A nanobody against a prolyl-tRNA synthetase associated domain

A phenylalanine in a loop of the target sits among three side chains of the starting nanobody. That target is a prolyl-tRNA synthetase associated domain-containing protein from Alphaproteobacteria. Every structure and binding outcome here comes from computer prediction, not measurement.

Target sequence: MSEEALRAAFADHGLAWNVLEHPAVFTVEESAAIHDALPGAHTKNLFLKDAGGAFWLVTVDHARRVDLKALAVAIGARKLSFGKAGDMERLLGVTPGSVTPLAAINDREGRVRVVLDAGLAEAARVNVHPLRNTATVGLPGRALLGLLADWGHEPLVATIPERAFAPPGAGAEQDAKFVPDTGGKSD

Starting nanobody: DVQLVESGGGLVQAGGSLGLSCAASGTTSDAIRMGWYRQAPGKQREMVATSEYDGTTNYADSAKGRFTISRDNAKNTVYLQMNSLKPEDTAVYYCNYVGYDEDAEVGQYWGQGTQVTVSS

Predicted structure:
């Protein structure tokens, strides 16, 4: 399915297509300027596979620290691991870094189970990628549920457990994320 | 955790060529993006080239036309073929990896760097 089909679905639901174009962003740190520029909730999207062979697409607030074991219990999944890029491309038509709940438009057979965090479902505006990582579009969380339902997905709305805080150890550098120097940022 | 091993640096005459490689290990998912950055003495680290999972590439103006990034997704390995090297290309070259870690966080990881020296 193309971005054009997605725009048509927005129009059918009375949703404005207010897309922000931006350079490709992949990390939360790289997204900071976009988060500052757009109101509403920003998202993190996980494509997962469980030990029973089920595929899951889980959308949470971008700042949510997710514990995959606790998530599996909360959503009724078996042991979770990251889904492979080959399955992601085949089922959702996107690649790593471009995952979005809107990719469910490409899952015509309902092979992927969709989960939306309850806070996002109630949000006045949720920011998601329109099938590419160079743009962001916002819509009400309830409208997102409506789109998913029209595409044959009954999304599970759940409170996604947050990973318990663990104090930083002496090896904080080992866990630190690095950012490129200024002037080298180009995507 | 993700570990990056660069190789292929060294000393080369101006006009020559070098190939760099970087293998990622300890990953839990496919790399979202891999790339090469460089830092010359007294300068800020700058992007040289990046490769996204889908094959999309980006180059700094200084590298375009002379350098080629390529990627083997099955091996989690990124390569940089550097041709027509100039003394201005002298720098430490760093491998960059973007992907999910074992804690379901997306982050950036850096190699230790490999020195490239281009003599006139």

Numbering runs sequentially along each chain, without an antibody scheme. The phenylalanine is target F26, met by binder I32 and R33 of CDR1 and E52 of CDR2. Each variant is compared with the baseline, the best design so far, which stays unless it is beaten.

What does Y53R do in CDR2, where the tyrosine rests against target A85, T95 and P96? The predicted loss is large, and the model cannot place the binder reliably. A flexible, charged side chain probably suits this mostly nonpolar patch less than a flat ring does.

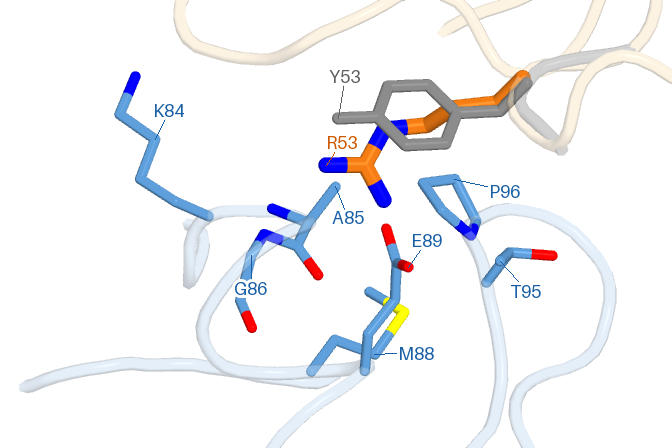
Y53R overlaid on the baseline pose near target A85, T95 and P96, with the old side chain gray, the new one orange and target residues blue. In every panel, a dashed line is a polar contact in that particular model; a bond that most other predictions lack is treated as absent in the text.

How does N58R fare together with Y100T? N58 in CDR2 has no lasting contact, while Y100 in CDR3 lies against target L46 and F82 and hydrogen bonds to the N45 backbone. The variant scores far below the baseline, with no dependable pose. Threonine may be too short to replace the ring, though N58R could contribute.

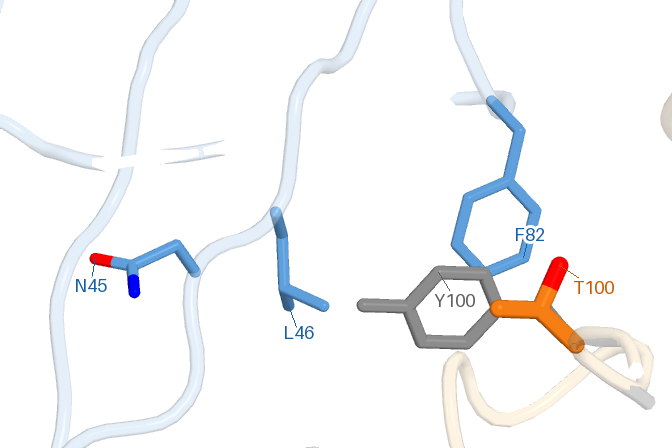
Y100T overlaid on the baseline pose, with target N45, L46 and F82.

What if Y53W puts a larger ring against target A85, T95 and P96? It comes out far behind in the prediction, and its placement is uncertain. Aromatic character alone is evidently not enough in this setting.

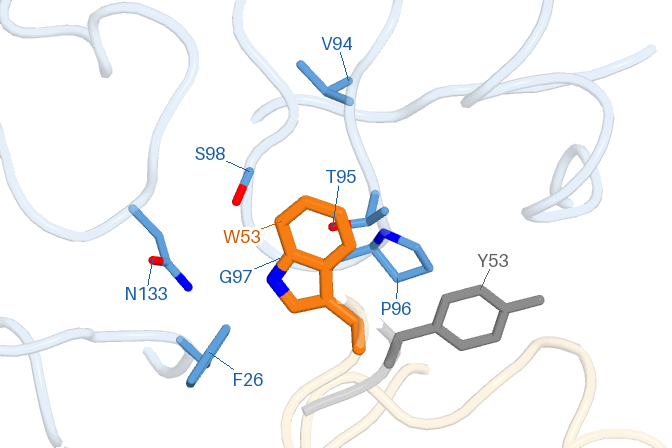
Y53W overlaid on the baseline pose near target F26, T95 and P96.

What follows from I32G with V106I? I32 touches target F26, P96 and G97, while V106 in CDR3 only grazes F26 and T27. The pair is less likely to bind, by the model, and finds no clear pose. Glycine removes a hydrophobic side chain, a plausible cause, although the swaps are not separated.

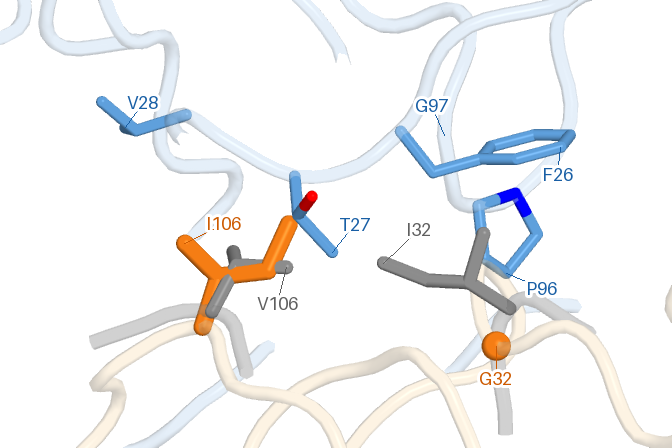
I32G and V106I overlaid on the baseline pose, with target F26, T27, P96 and G97.

How does Y100D fare, replacing the ring beside target N45, L46 and F82? It is predicted to be strongly deleterious, leaving the pose unresolved. A short, charged aspartate is probably a poor partner for leucine and phenylalanine.

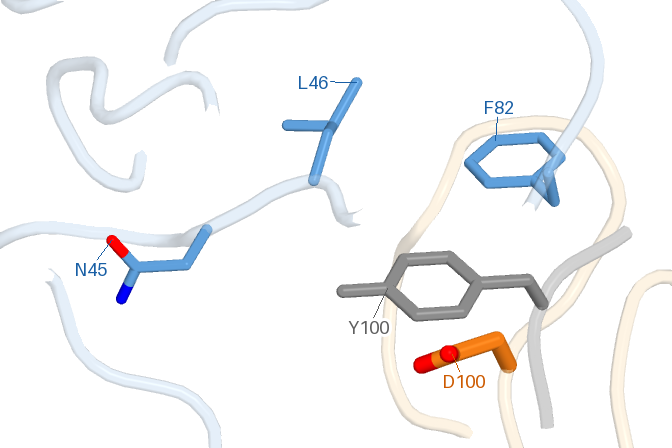
Y100D with target N45, L46 and F82.

What about R33K, D54W and G107P together? R33 leans on target F26 and forms a salt bridge with E30, D54 in CDR2 brushes T95, and G107 in CDR3 has no regular partner. The variant scores far below the baseline and cannot be placed with confidence. Lysine lacks arginine's flat end, tryptophan adds bulk and proline restricts the backbone, so any could be responsible.

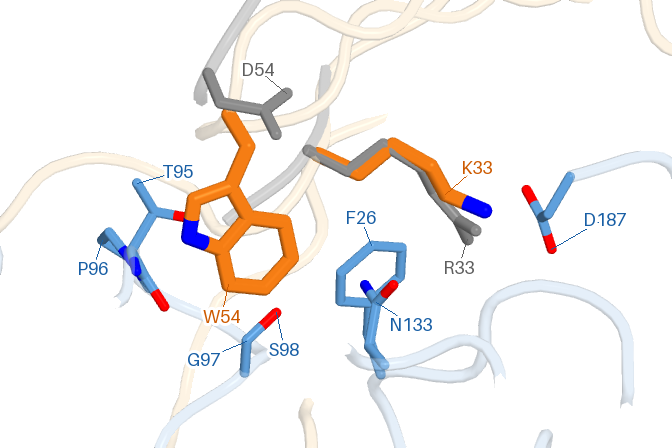
D54W and R33K overlaid on the baseline pose near target F26, T95 and P96.

What happens when T28S and I32F accompany Y53W? T28 in CDR1 skims target F82, I32 meets F26, P96 and G97, and Y53 meets A85, T95 and P96. This is a predicted gain and becomes the baseline. Both new rings keep their positions' partners, and W53 adds a hydrogen bond to target E89. S28 makes a backbone hydrogen bond to target K84, and binder E105 now touches R65. Since Y53W alone loses, its effect depends on its companions; perhaps F32 helps seat the larger ring.

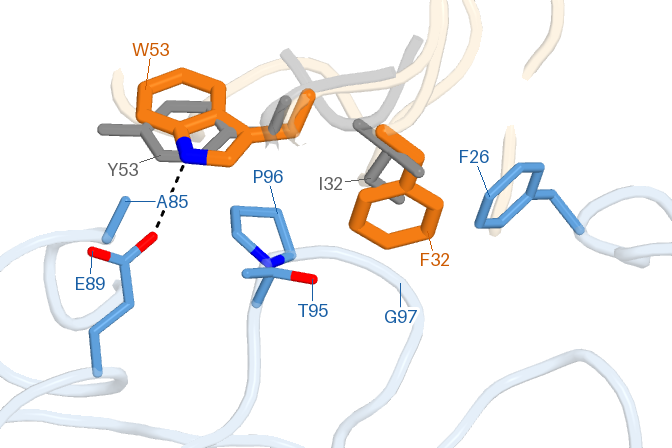
Y53W and I32F with target F26, A85, E89, T95, P96 and G97.

How do S28Y, S29F and E105R fare? S28 bonds to target K84, S29 in CDR1 touches F82, and E105 in CDR3 forms a salt bridge with K44 and contacts R65. The variant comes out behind in the prediction, in a different pose. Y28 reaches target F82 and F178, but F29 holds no contact. R105 bonds to the target's H62 backbone while sitting near the like charge of K44, a repulsion that may contribute.

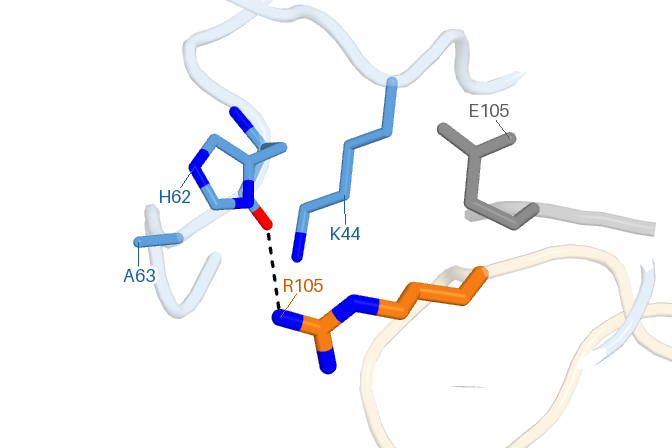
E105R with target K44, H62 and A63, the old binder overlaid on the new pose.

What does S29D do, where serine lies against target F82? The model finds it much less likely to bind and offers no trustworthy pose. Holding a carboxylate against a nonpolar ring probably costs it favorable contact with water.

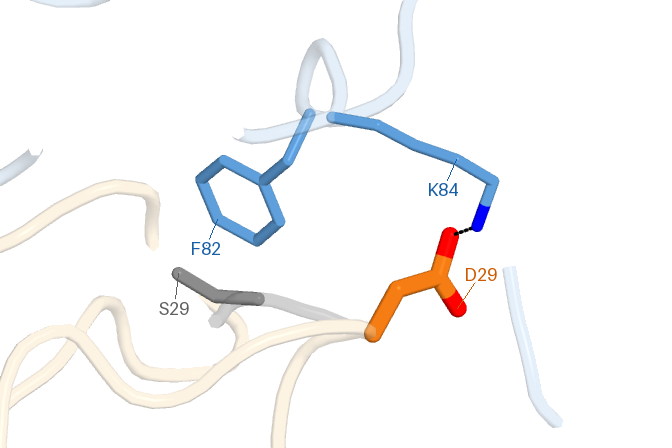
S29D with target F82 and K84.

What comes of D54G with Q108E? D54 only brushes target T95, and Q108 in CDR3 rests on T27. The predicted gain is large, and both swaps join the baseline. Those contacts persist, but the pose shifts: binder V98 reaches target F26, and E105 exchanges its R65 contact for a salt bridge with R163. Binder D103 trades its own R163 salt bridge for a backbone hydrogen bond. Glycine may let CDR2 settle differently, but neither swap can be credited alone.

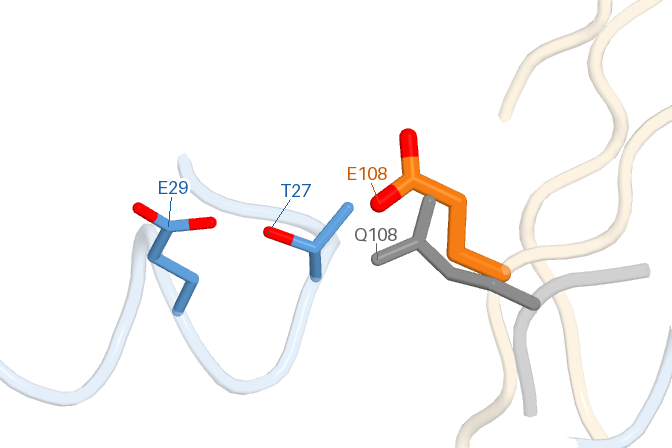
Q108E with target T27 and E29.

What about S28F, F32L and Y100K? S28 bonds to target K84, F32 covers F26, P96 and G97, and Y100 now touches K44, L46 and F82 while bonding to N45. The variant scores far below the baseline. In a shifted pose, F28 only grazes F82, L32 loses G97, and K100 keeps the N45 bond but loses K44 and L46. The V98 contact and the E105 bridge to target R163 also go. Removing two rings may explain much of this.

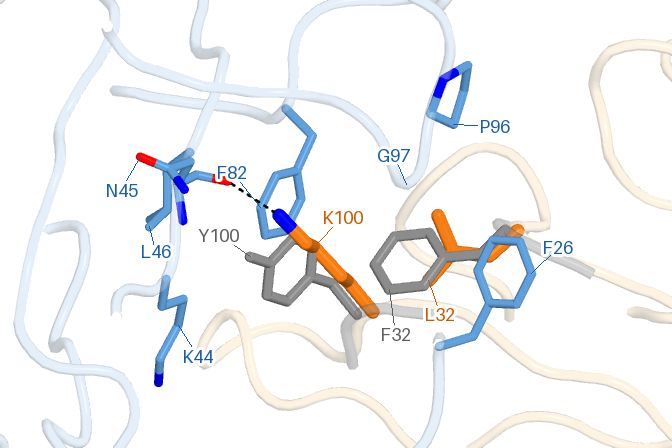
Y100K and F32L with target F26, K44, N45, L46, F82, P96 and G97.

How does Y100W fare at that same patch of target K44, N45, L46 and F82? It is predicted to be neutral, so Y100 stays. Tryptophan keeps all three packing partners without the N45 hydrogen bond, suggesting that a broad ring matters more than the bond.

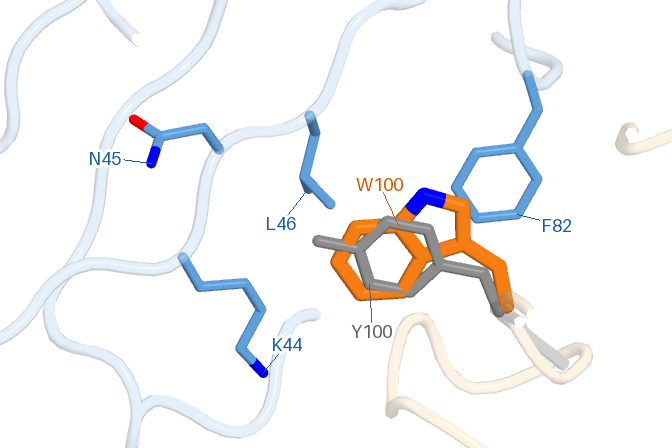
Y100W with target K44, N45, L46 and F82.

What do W53I, A104E and Y109V do together? W53 covers target A85, T95 and P96 and bonds to E89. In CDR3, A104 touches L46 and makes a backbone hydrogen bond to K44, while Y109 has no steady partner. The variant falls far behind in the prediction, with no settled pose. Isoleucine cannot make the E89 bond, and glutamate may crowd L46, but their shares are unknown.

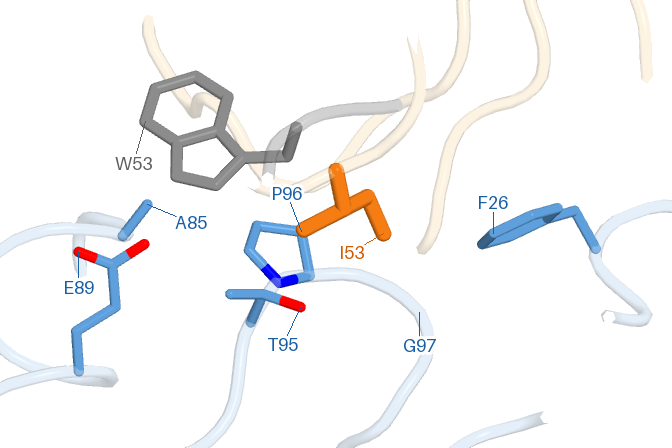
W53I overlaid on the baseline pose, with target A85, E89, T95 and P96.

What if F32I and W53Y restore the starting residues where the two rings flank target P96 and W53 bonds to E89? The result is a large predicted loss. Both positions keep their packing partners, but the E89 bond disappears and the pose shifts, separating binder E105 from R163 and E108 from T27. This supports the value of F32 and W53 as a pair.

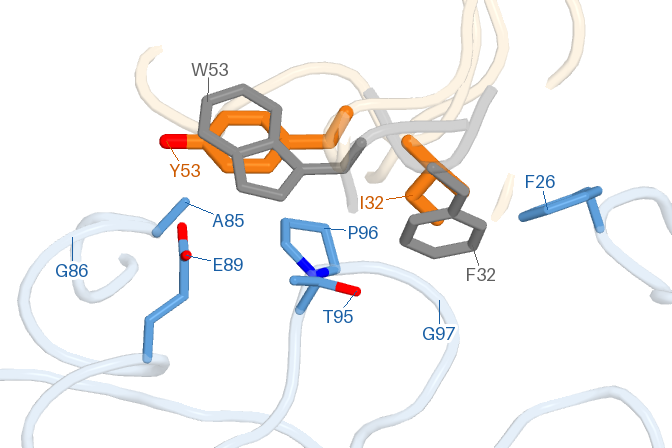
W53Y and F32I with target F26, A85, E89, T95, P96 and G97.

What does A31P do in CDR1, where alanine makes only glancing contact with target P96? It is predicted to be beneficial and enters the baseline. Proline touches P96 just as lightly, so contacts do not explain the gain. It may stiffen the loop in a shape that presents F32 well.

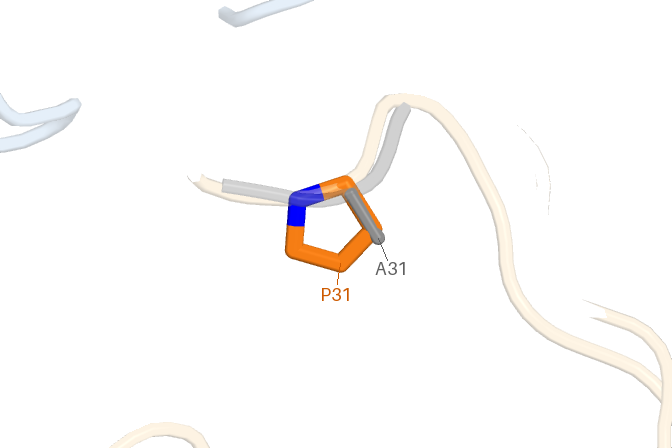
A31P, with no target residue close enough to be drawn.

How does G107T fare, at a position without a lasting target contact? It comes out level in the prediction, and G107 stays. Threonine finds no steady partner either, which probably explains the indifference.

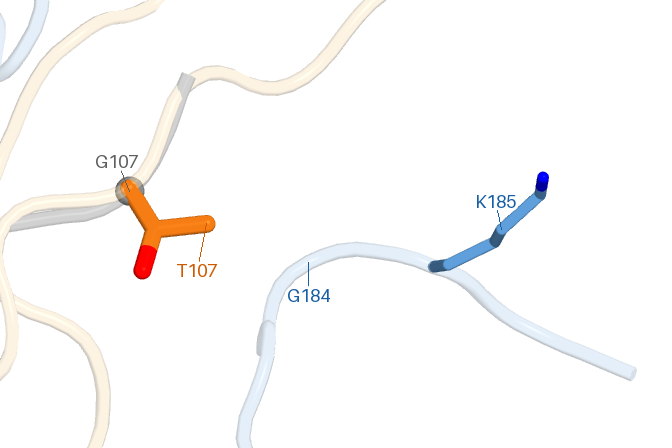
G107T with target G184 and K185.

What follows from S28D with D103P? S28 now rests on target F82, while D103 in CDR3 lies against R163 and bonds to it through the backbone. The variant scores below the baseline. D28 makes a backbone bond to K84, and P103 still touches R163 but loses the hydrogen bond, perhaps because proline has no backbone NH. As the pose shifts, binder A104 reaches F82, and E105 gives up salt bridges to K44 and R163 for one to R65. Either swap could drive this rearrangement.

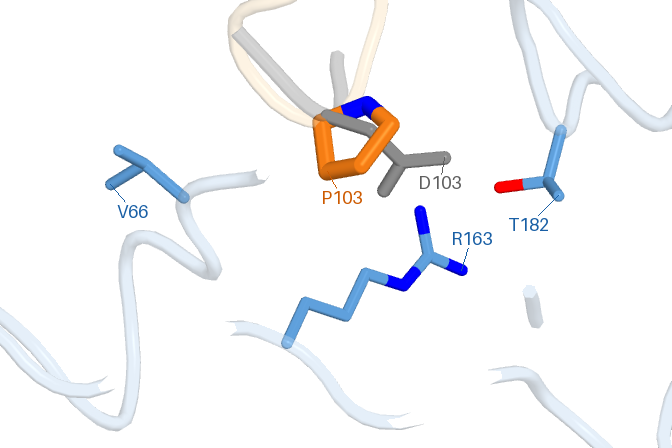
D103P with target V66, R163 and T182.

The best design carries T28S, A31P, I32F, Y53W, D54G and Q108E. It scores far above the start, with a confidently predicted interface.

Final nanobody: DVQLVESGGGLVQAGGSLGLSCAASGTSSDPFRMGWYRQAPGKQREMVATSEWGGTTNYADSAKGRFTISRDNAKNTVYLQMNSLKPEDTAVYYCNYVGYDEDAEVGEYWGQGTQVTVSS

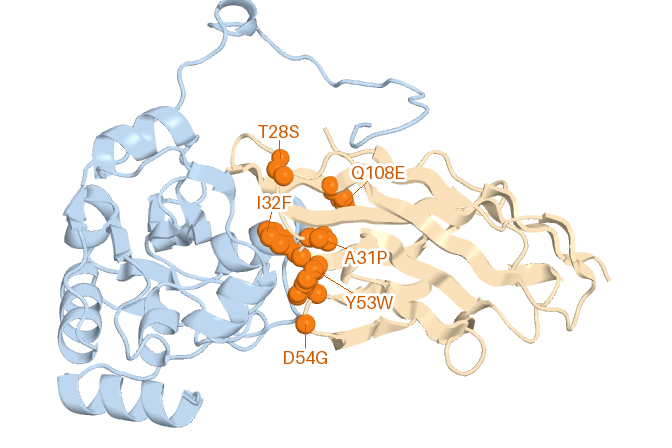
The final complex, with the target pale blue, the binder pale orange and side chains that differ from the start as orange spheres.

For this target, the predictions favor aromatic side chains on nonpolar patches. Binder F32 covers target F26, P96 and G97, and W53 covers A85, T95 and P96 while bonding to E89; they are favored together, since tryptophan loses in the starting background. Position 100 takes tyrosine or tryptophan against target K44, L46 and F82. Binder R33, E52 and V98 also surround target F26, small serines at 28 and 29 meet F82, and D30 bonds to the A85 backbone.

The favored design matches charges, pairing binder R33 with target E30 and binder E105 with K44 and R163, while D103 and A104 supply backbone hydrogen bonds. It also keeps proline at 31 and the combination of G54 and E108. The predictions argue against aspartate at 29 or 100 and arginine at 53. With less certainty, because other swaps accompany them, they disfavor nonaromatic residues at 32, positive charge at 105 and proline at 103.